Designing a nanobody against a bacterial sigma factor domain protein

The target is a bacterial RNA polymerase sigma factor 70 region 4 type 2 domain-containing protein: MMVETLQRFIAEELTDRQREAMVAVMFEGMPLEEAARRMDTNRNALYKLLHDARKKLKKRIEAEDLSPGEVLEAIGEG

The starting binder is a nanobody of 119 residues: EVQLVESGGGLVKPGGSLRLSCAASGFTGRVLAMFWFRQAPGKEREFVSAIARSGRINYADSVKGRFTISRDNAKNSLYLQMNSLRAEDTAVYYCVTWELYGGPLYTYWGQGTLVTVSS

Co-folded model of the target and the binder:
Amino acid sequence: MMVETLQRFIAEELTDRQREAMVAVMFEGMPLEEAARRMDTNRNALYKLLHDARKKLKKRIEAEDLSPGEVLEAIGEG
Amino acid sequence: EVQLVESGGGLVKPGGSLRLSCAASGFTGRVLAMFWFRQAPGKEREFVSAIARSGRINYADSVKGRFTISRDNAKNSLYLQMNSLRAEDTAVYYCVTWELYGGPLYTYWGQGTLVTVSS
């Protein structure tokens, strides 16, 4: 799966809040408690944002008959 | 203007080593992740390795244990140490970045550097 395809799915499927959560936690490596404070939310709500974001991306990838590949794993299965 | 310049490609015998470099410049936003992709003749581009701003690293199964990705955060430079090279590693290798600027992510590709592994 191409990087631009995943970038497009992130833009199309995720809300601004979901994308903000993914950037803070998955890419910046911010601890959940700190990210929650910066986003004016709590740890459980942030976890749900991340869970829902990953689920949306997986569903979109599967709907287009694509393999998730290692790029998707880099953004947060680990 | 964003620029990604790869270097370090060349001709090497099987079992040999090469070190690829990517000099990245011209970003206004934050560079969230950097990638190596490769494209062999007649094949689609494929993922090789990624390093996130956090330092999280991932590799394709085909290169795990042989390749090592690294970056210099101060310079936005990306490296790929390739050991135990095989004929199947012959490809053009691309440096790729994700930049966050405002809300959207932007993808940039370098020009590529050719790696040929041949007897």
């Amino acid at each position: 799966m191409m990087v631009e395809t995943l970038q497009r799915f992130i833009a199309e499927e995720l809300t601004d809040r979901q994308r903000e959560a993914m950037v803070a936690v998955m890419f910046e490596g911010m601890p959940l408690e700190e990210a929650a404070r910066r986003m004016d939310t709590n740890r459980n709500a942030l976890y749900k944002l991340l869970h829902d974001a990953r689920k949306k991306l997986k569903k979109r990838i599967e709907a287009e008959d694509l393999s998730p590949g290692e790029v998707l794993e880099a953004i947060g299965e680990g | 203007e964003v620029q990604l310049v790869e270097s370090g490609g060349g001709l090497v015998k099987p079992g040999g080593s090469l070190r690829l470099s990517c000099a990245a410049s011209g970003f206004t936003g934050r560079v969230l992740a950097m990638f190596w992709f490769r494209q062999a003749p007649g094949k689609e581009r494929e993922f090789v390795s990624a390093i996130a701003r956090s330092g999280r690293i991932n590799y394709a199964d085909s290169v795990k244990g042989r390749f090592t990705i690294s970056r210099d955060n101060a310079k936005n430079s990306l490296y790929l140490q390739m050991n135990s090279l095989r004929a199947e590693d012959t490809a053009v290798y691309y440096c790729v970045t994700w930049e966050l600027y405002g809300g959207p992510l932007y993808t940039y590709w370098g020009q590529g550097t050719l790696v040929t592994v041949s007897s």

The site is mostly helical, with hydrophobic target residues V3, I10, V23, F27, V71, A74 and I75 alongside polar E4, Q7, R19, E28 and E70. The nanobody meets it with its binding loops, CDR1, CDR2 and CDR3, and part of its framework. Numbering is sequential along each chain, not by an antibody scheme. All structures and effects on binding here are computed estimates, presumably reasonable but not measured. Each trial alters the baseline, the best design so far.

1. Is binding preserved, improved or reduced following L32F+V96L+G103R? Reduced, by prediction, so the baseline stays. In the starting binder, L32 of CDR1 rests on target V23 and F27, while in CDR3, V96 meets target V3 and G103 grazes target R19. Every replacement is larger, so crowding is plausible, but the variant cannot be placed reliably enough to tell.

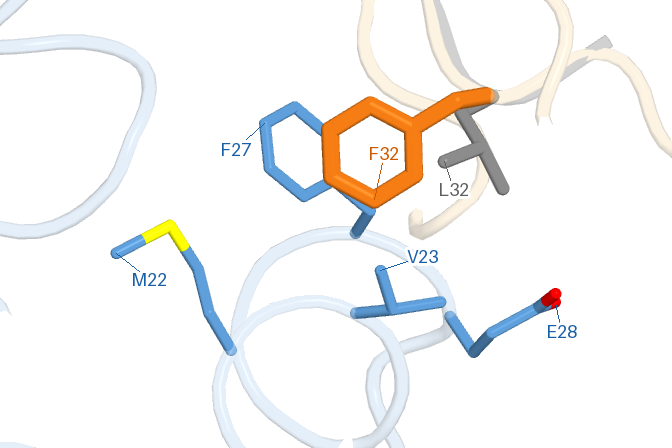
L32F is overlaid on the earlier pose near target M22, V23, F27 and E28, with the old side chain gray, the new one orange and target residues blue. Each close-up shows one of several predicted models, with close polar atoms joined by dashes; the text counts only contacts that most of the models share.

2. Does R56N render the binder less effective? No, it is predicted to be about equally effective, and the baseline keeps its arginine. R56 in CDR2 only skims the target around E73 to G78. Asparagine forms a hydrogen bond to the backbone of target A74, while binder F37 loses contact with target V71. The gain and loss may cancel.

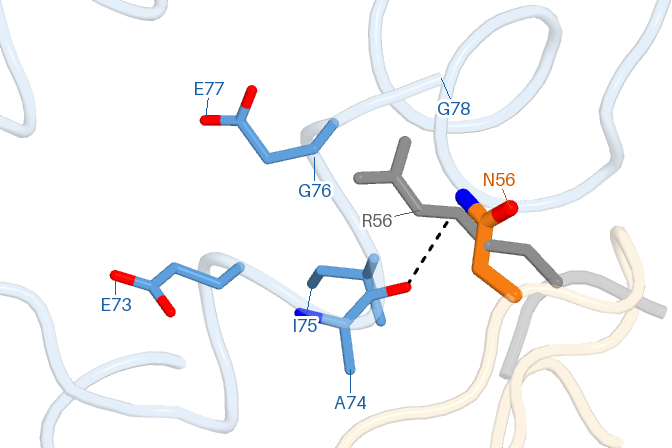
R56N is shown beside target residues E73 through G78.

3. Would you expect R30H+L105N to loosen the binder's hold? Yes, the modelled hold loosens, and both changes are dropped. R30 in CDR1 forms a salt bridge with target E28. L105 in CDR3 lies against target Q7 and I10, its backbone hydrogen bonding to that glutamine. The new contacts are uncertain, but a mostly neutral histidine and a polar asparagine seem poor substitutes for a positive charge and a hydrophobic surface.

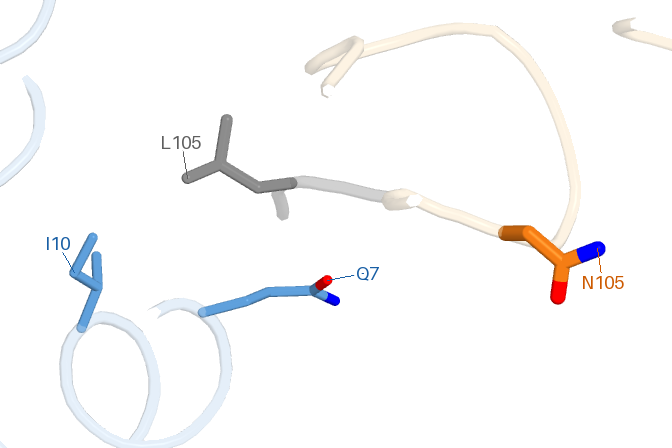
L105N is overlaid on the earlier pose beside target Q7 and I10.

4. What is T28K+W98L+Y101D likely to do to binding? Likely enhance it, and this variant becomes the baseline. W98 in CDR3 spreads across target V3, L6, Q7, I10, F27 and I75, of which leucine keeps only V3 and F27. Binder positions 28 in CDR1 and 101 in CDR3 have no stable contact before or after. The contacts do not explain the gain, and no single change can take the credit.

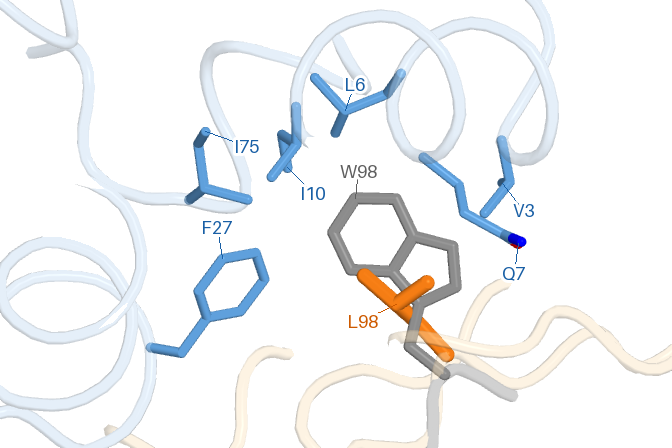
W98L is shown among target V3, L6, Q7, I10, F27 and I75.

5. Does binding hold steady, rise or fall with F35Y+T107I? It is predicted to fall sharply, so the baseline stands. F35 in CDR1 contacts target V3 and V71, a nonpolar setting that may not suit tyrosine's hydroxyl. T107 in CDR3 sits against target V3 and E4 and hydrogen bonds to target Q7 through both backbone and side chain. Isoleucine cannot make the side-chain bond, although without a dependable pose either change could be responsible.

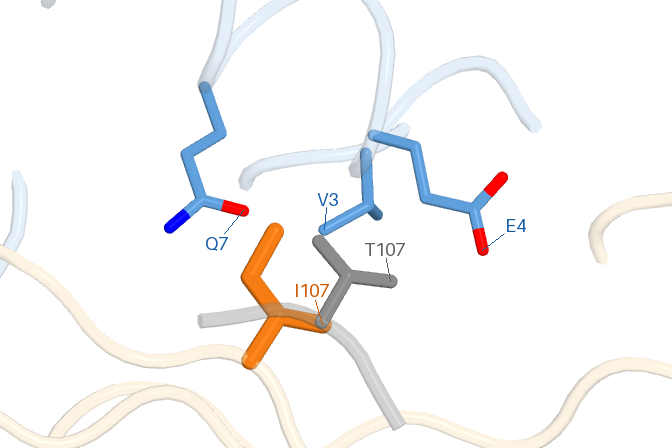
T107I is shown with target V3, E4 and Q7.

6. Does F35L+S54R make the binder less effective? Yes, far less by prediction, and neither change is kept. Leucine removes the ring that binder F35 sets against target V3 and V71. S54 in CDR2 shares a backbone hydrogen bond with target F27, a close approach that a long arginine might disturb. Both explanations are inferences, since the variant's position is unresolved.

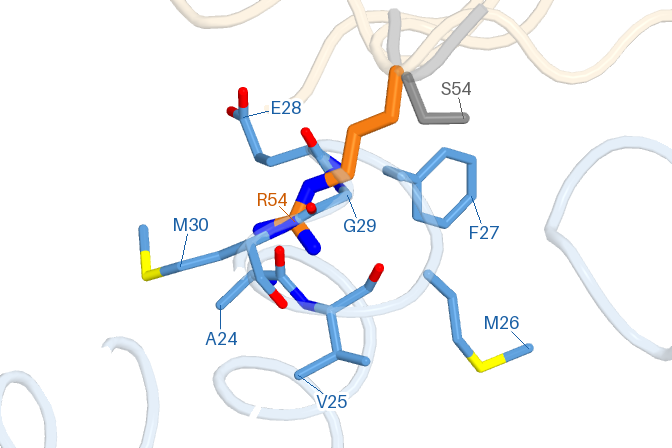
S54R is overlaid on the earlier pose along target A24 through M30.

7. Would you expect L32G to loosen the hold? Yes, the computed hold loosens greatly, and the baseline keeps leucine. No trustworthy pose emerges, but this lone change shows that the CDR1 position matters. Glycine has no side chain to cover target V23 and F27, and it may also make the loop more flexible.

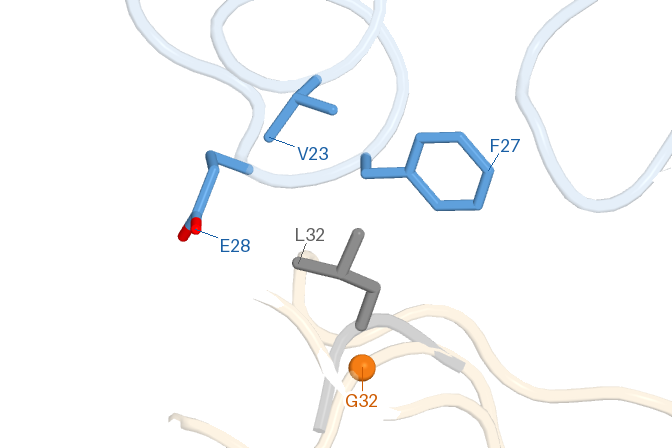
L32G is overlaid on the earlier pose near target V23, F27 and E28.

8. What is N58I+V96W+T107H likely to do? Likely diminish binding severely, so the baseline is unchanged. N58 in CDR2 touches target E73 and A74 and hydrogen bonds to the latter's backbone, which an isoleucine side chain cannot do. Binder V96 and T107 both adjoin target V3, where bulky rings might collide and upset the bonds to target Q7. With no reliable pose, these possibilities cannot be separated.

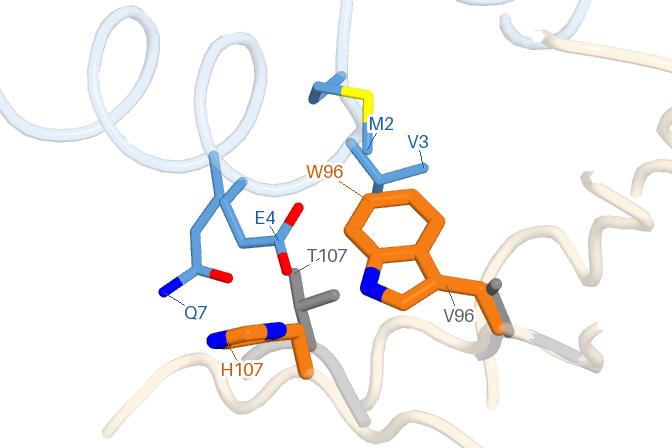
V96W+T107H is overlaid on the earlier pose beside target M2, V3, E4 and Q7.

9. Is binding preserved, improved or reduced after R53H+Y106T? Greatly reduced in the prediction, and the pair is discarded. R53 in CDR2 makes a salt bridge with target E28, whereas Y106 in CDR3 only brushes target Q7. Losing the charge pair is a plausible cause, but the tyrosine could also support its own loop, and the new contacts cannot be assigned.

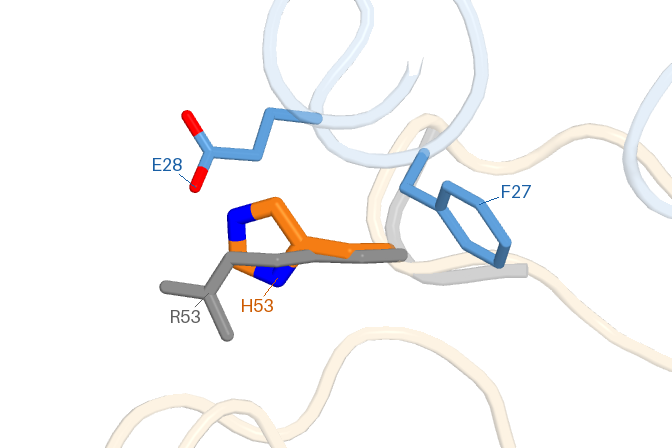
R53H is shown with target F27 and E28.

10. Does R30S+A52L+L100V render the binder less effective? Yes, predicted binding weakens, and the baseline stays. Serine cannot reproduce the salt bridge from binder R30 to target E28. The other positions make only glancing contact beforehand, A52 in CDR2 with target F27 and A74, and L100 in CDR3 with target V23. The variant's placement is uncertain, though the loss of R30, shared with trial 3, is a reasonable suspect.

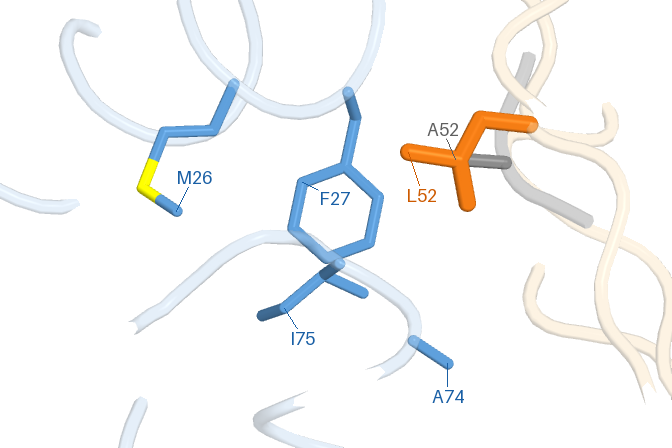
A52L is shown near target M26, F27, A74 and I75.

11. What is P104R likely to do to binding? Likely enhance it, and the change joins the baseline. Neither proline nor arginine at this CDR3 position touches the target consistently. Elsewhere, binder R53 gains packing against target E28, and binder A33 loses it against target F27. The contacts offer no direct explanation, though altered loop shape or longer-range attraction to the acidic site could contribute.

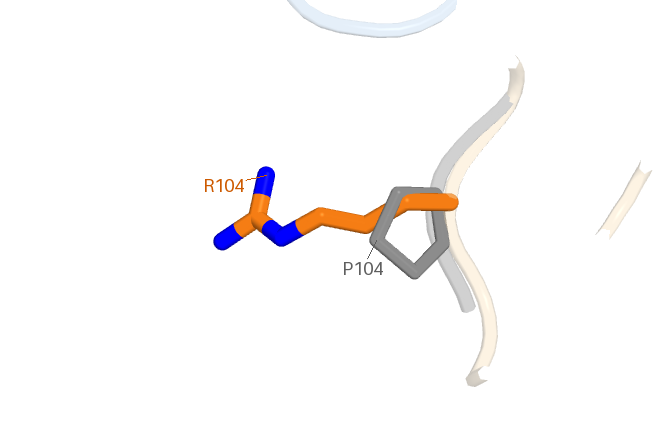
P104R is shown with no target residue near enough to draw.

12. Should N58W+L105T be expected to loosen the hold? Yes, the modelled hold loosens drastically, and both changes are left behind. Binder N58 lies against target E73 and A74, where tryptophan may not fit. Threonine offers less hydrophobic surface than binder L105 presents to target Q7 and I10, echoing the polar replacement in trial 3. No dependable pose is available to check either idea.

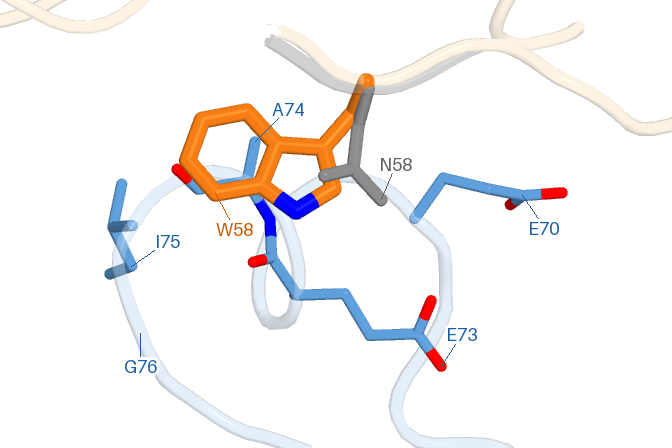
N58W is overlaid on the earlier pose near target E70 and E73 through G76.

13. What is the likely effect of S54I+T107V? Binding likely diminishes, so the baseline remains. Binder I54 still touches target E28 but lacks serine's backbone bond to target F27. Binder V107, similar in shape to threonine, contacts target V3, E4 and Q7 without the hydrogen bonds. Also lost are binder R53's salt bridge and the contacts of binder L32 and V96 with target V23 and V3, respectively. Packing alone seems not to replace these polar links.

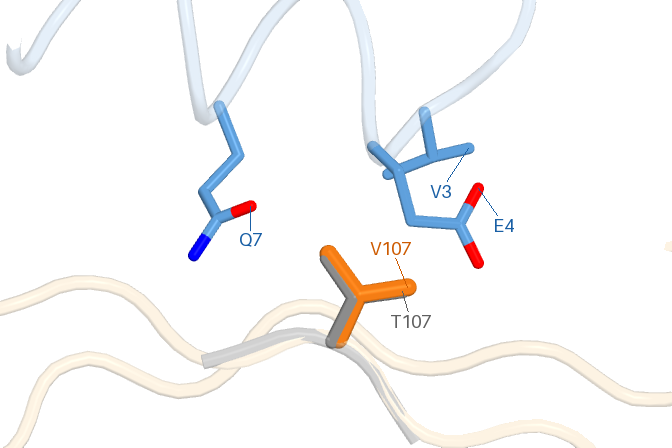
T107V is shown beside target V3, E4 and Q7.

14. Is binding preserved, improved or reduced following R56N+L98W? Reduced, by prediction, and neither change is carried forward. Tryptophan regains target L6, Q7 and I10, but binder F37, R53 and V96 lose packing against target M2, E28 and V3, respectively. Binder R56 by now lies against target A74 and G76 and bonds to the target backbone. Asparagine also bonds there but gives up the packing, so its neutrality in trial 2 need not apply.

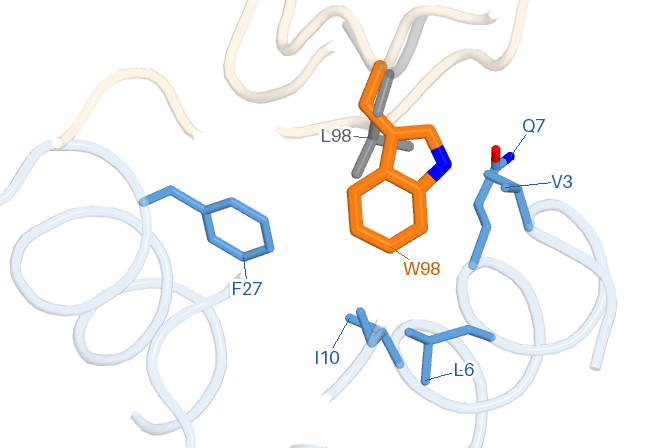
L98W is shown among target V3, L6, Q7, I10 and F27.

15. Does A52L alone make the binder less effective? No, it is predicted to be more effective, and it enters the baseline. Alanine scarcely reaches target F27 and A74, whereas leucine settles against target F27 and I75, apparently filling hydrophobic space. Binder A33 regains target F27, although binder F35, R56 and N58 shed some packing. The setback in trial 10 therefore probably reflects the accompanying changes or the earlier baseline.

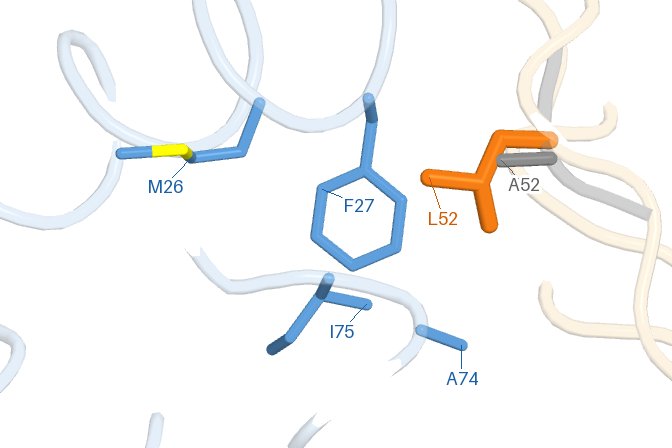
A52L is shown with target M26, F27, A74 and I75.

16. Would you expect L52H+R56H to loosen the hold? Yes, the predicted hold is far looser, and the baseline stands. Binder H52 still touches target F27 and I75, but a polar ring probably suits them less well than leucine. Binder H56 merely grazes target G76, losing arginine's bond to the backbone of target E73. The framework contacts shift too, with binder F37 and F47 leaving target V71 and E70.

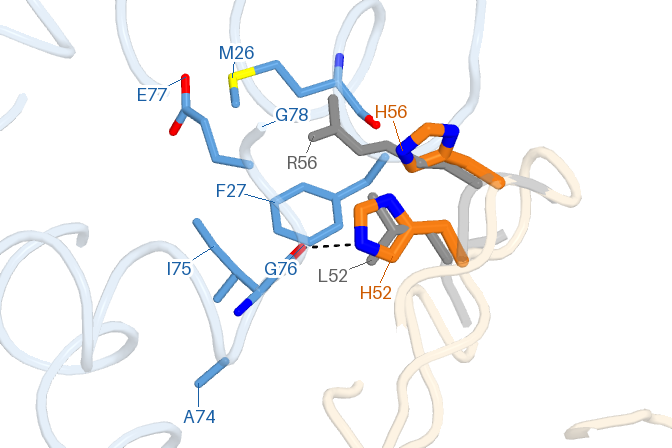
L52H+R56H is shown near target M26, F27 and A74 through G78.

17. What is L32V+L100Y likely to do to binding? Likely enhance it, and both changes enter the baseline. At binder position 32, valine keeps target F27 and trades target V23 for E28. At position 100, tyrosine keeps target V23 and extends to target R19, so the smaller and larger residues may complement each other. Binder R53 loses its salt bridge but gains a backbone bond to target F27. Binder F35 regains target V71, while binder L105 loses packing against target Q7.

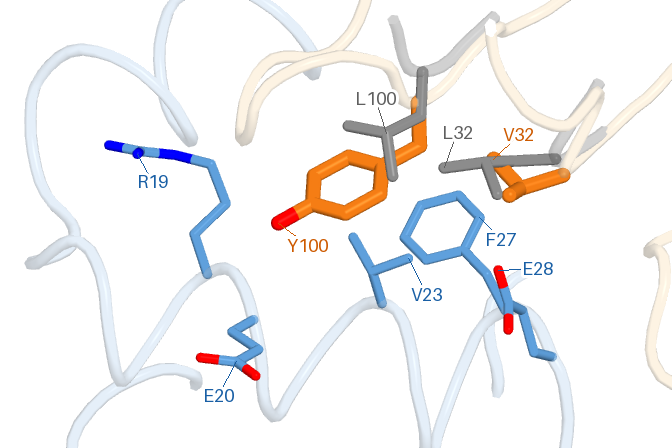
L32V+L100Y is shown with target R19, E20, V23, F27 and E28.

18. Does binding hold steady, rise or fall with L52W+R56E+R104T? It is predicted to fall steeply, so the baseline stays. Tryptophan may overfill the space binder L52 occupies beside target F27 and I75. Glutamate cannot donate the hydrogen bonds binder R56 makes to the backbone of target E73 and A74, and may be repelled by nearby acids. R104T removes further positive charge away from direct contact. The pose is uncertain, so these reasons remain tentative.

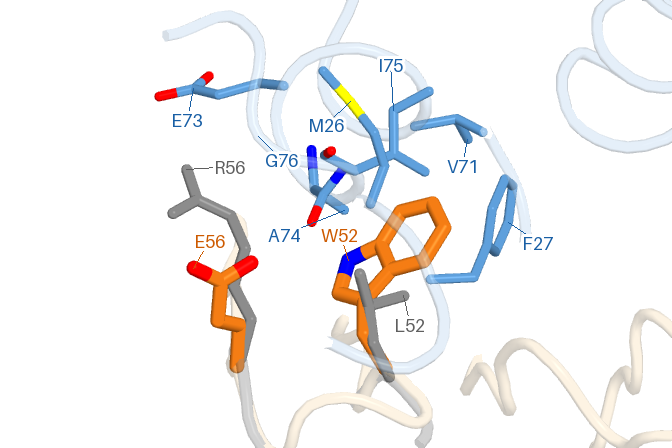
L52W+R56E is overlaid on the earlier pose near target F27, V71 and E73 through G76.

The best design overall comes from trial 17, carries T28K+L32V+A52L+W98L+L100Y+Y101D+P104R, and is predicted to bind far better than the start, with a confidently modelled interface: EVQLVESGGGLVKPGGSLRLSCAASGFKGRVVAMFWFRQAPGKEREFVSAILRSGRINYADSVKGRFTISRDNAKNSLYLQMNSLRAEDTAVYYCVTLEYDGGRLYTYWGQGTLVTVSS

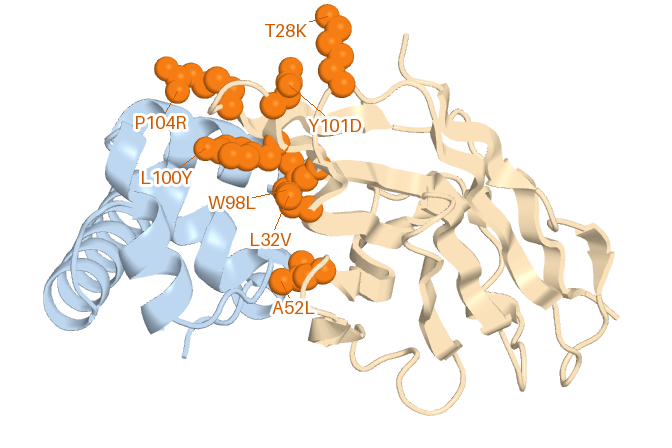
The final complex shows the target in pale blue and the binder in pale orange, with side chains that differ from the start as orange spheres.

What, then, does this target want from a binder? The predictions favor medium-sized hydrophobic side chains around target F27, supplied by binder V32, L52 and L98, with the gain from L52 shown in isolation. Binder F35, F37 and V96 cover target V3, and aromatic Y100 spans target R19 and V23.

Around that core, the favored design keeps polar links. Binder T107 and the backbone of hydrophobic L105 bond to target Q7, small S54 bonds to the backbone of target F27, R30 pairs with target E28, and R56 reaches the target backbone at E73 and A74. Arginine at binder position 104 is favored even without steady contact.

The predictions argue directly against glycine at binder position 32. Less certainly, because the changes come in groups, they discourage removing the arginines at 30, 53 and 56, replacing F35, S54, N58 or T107, enlarging V96, making L105 polar, or putting histidine or tryptophan at 52. They favor side chains that suit their surroundings, which are not always those that touch the most.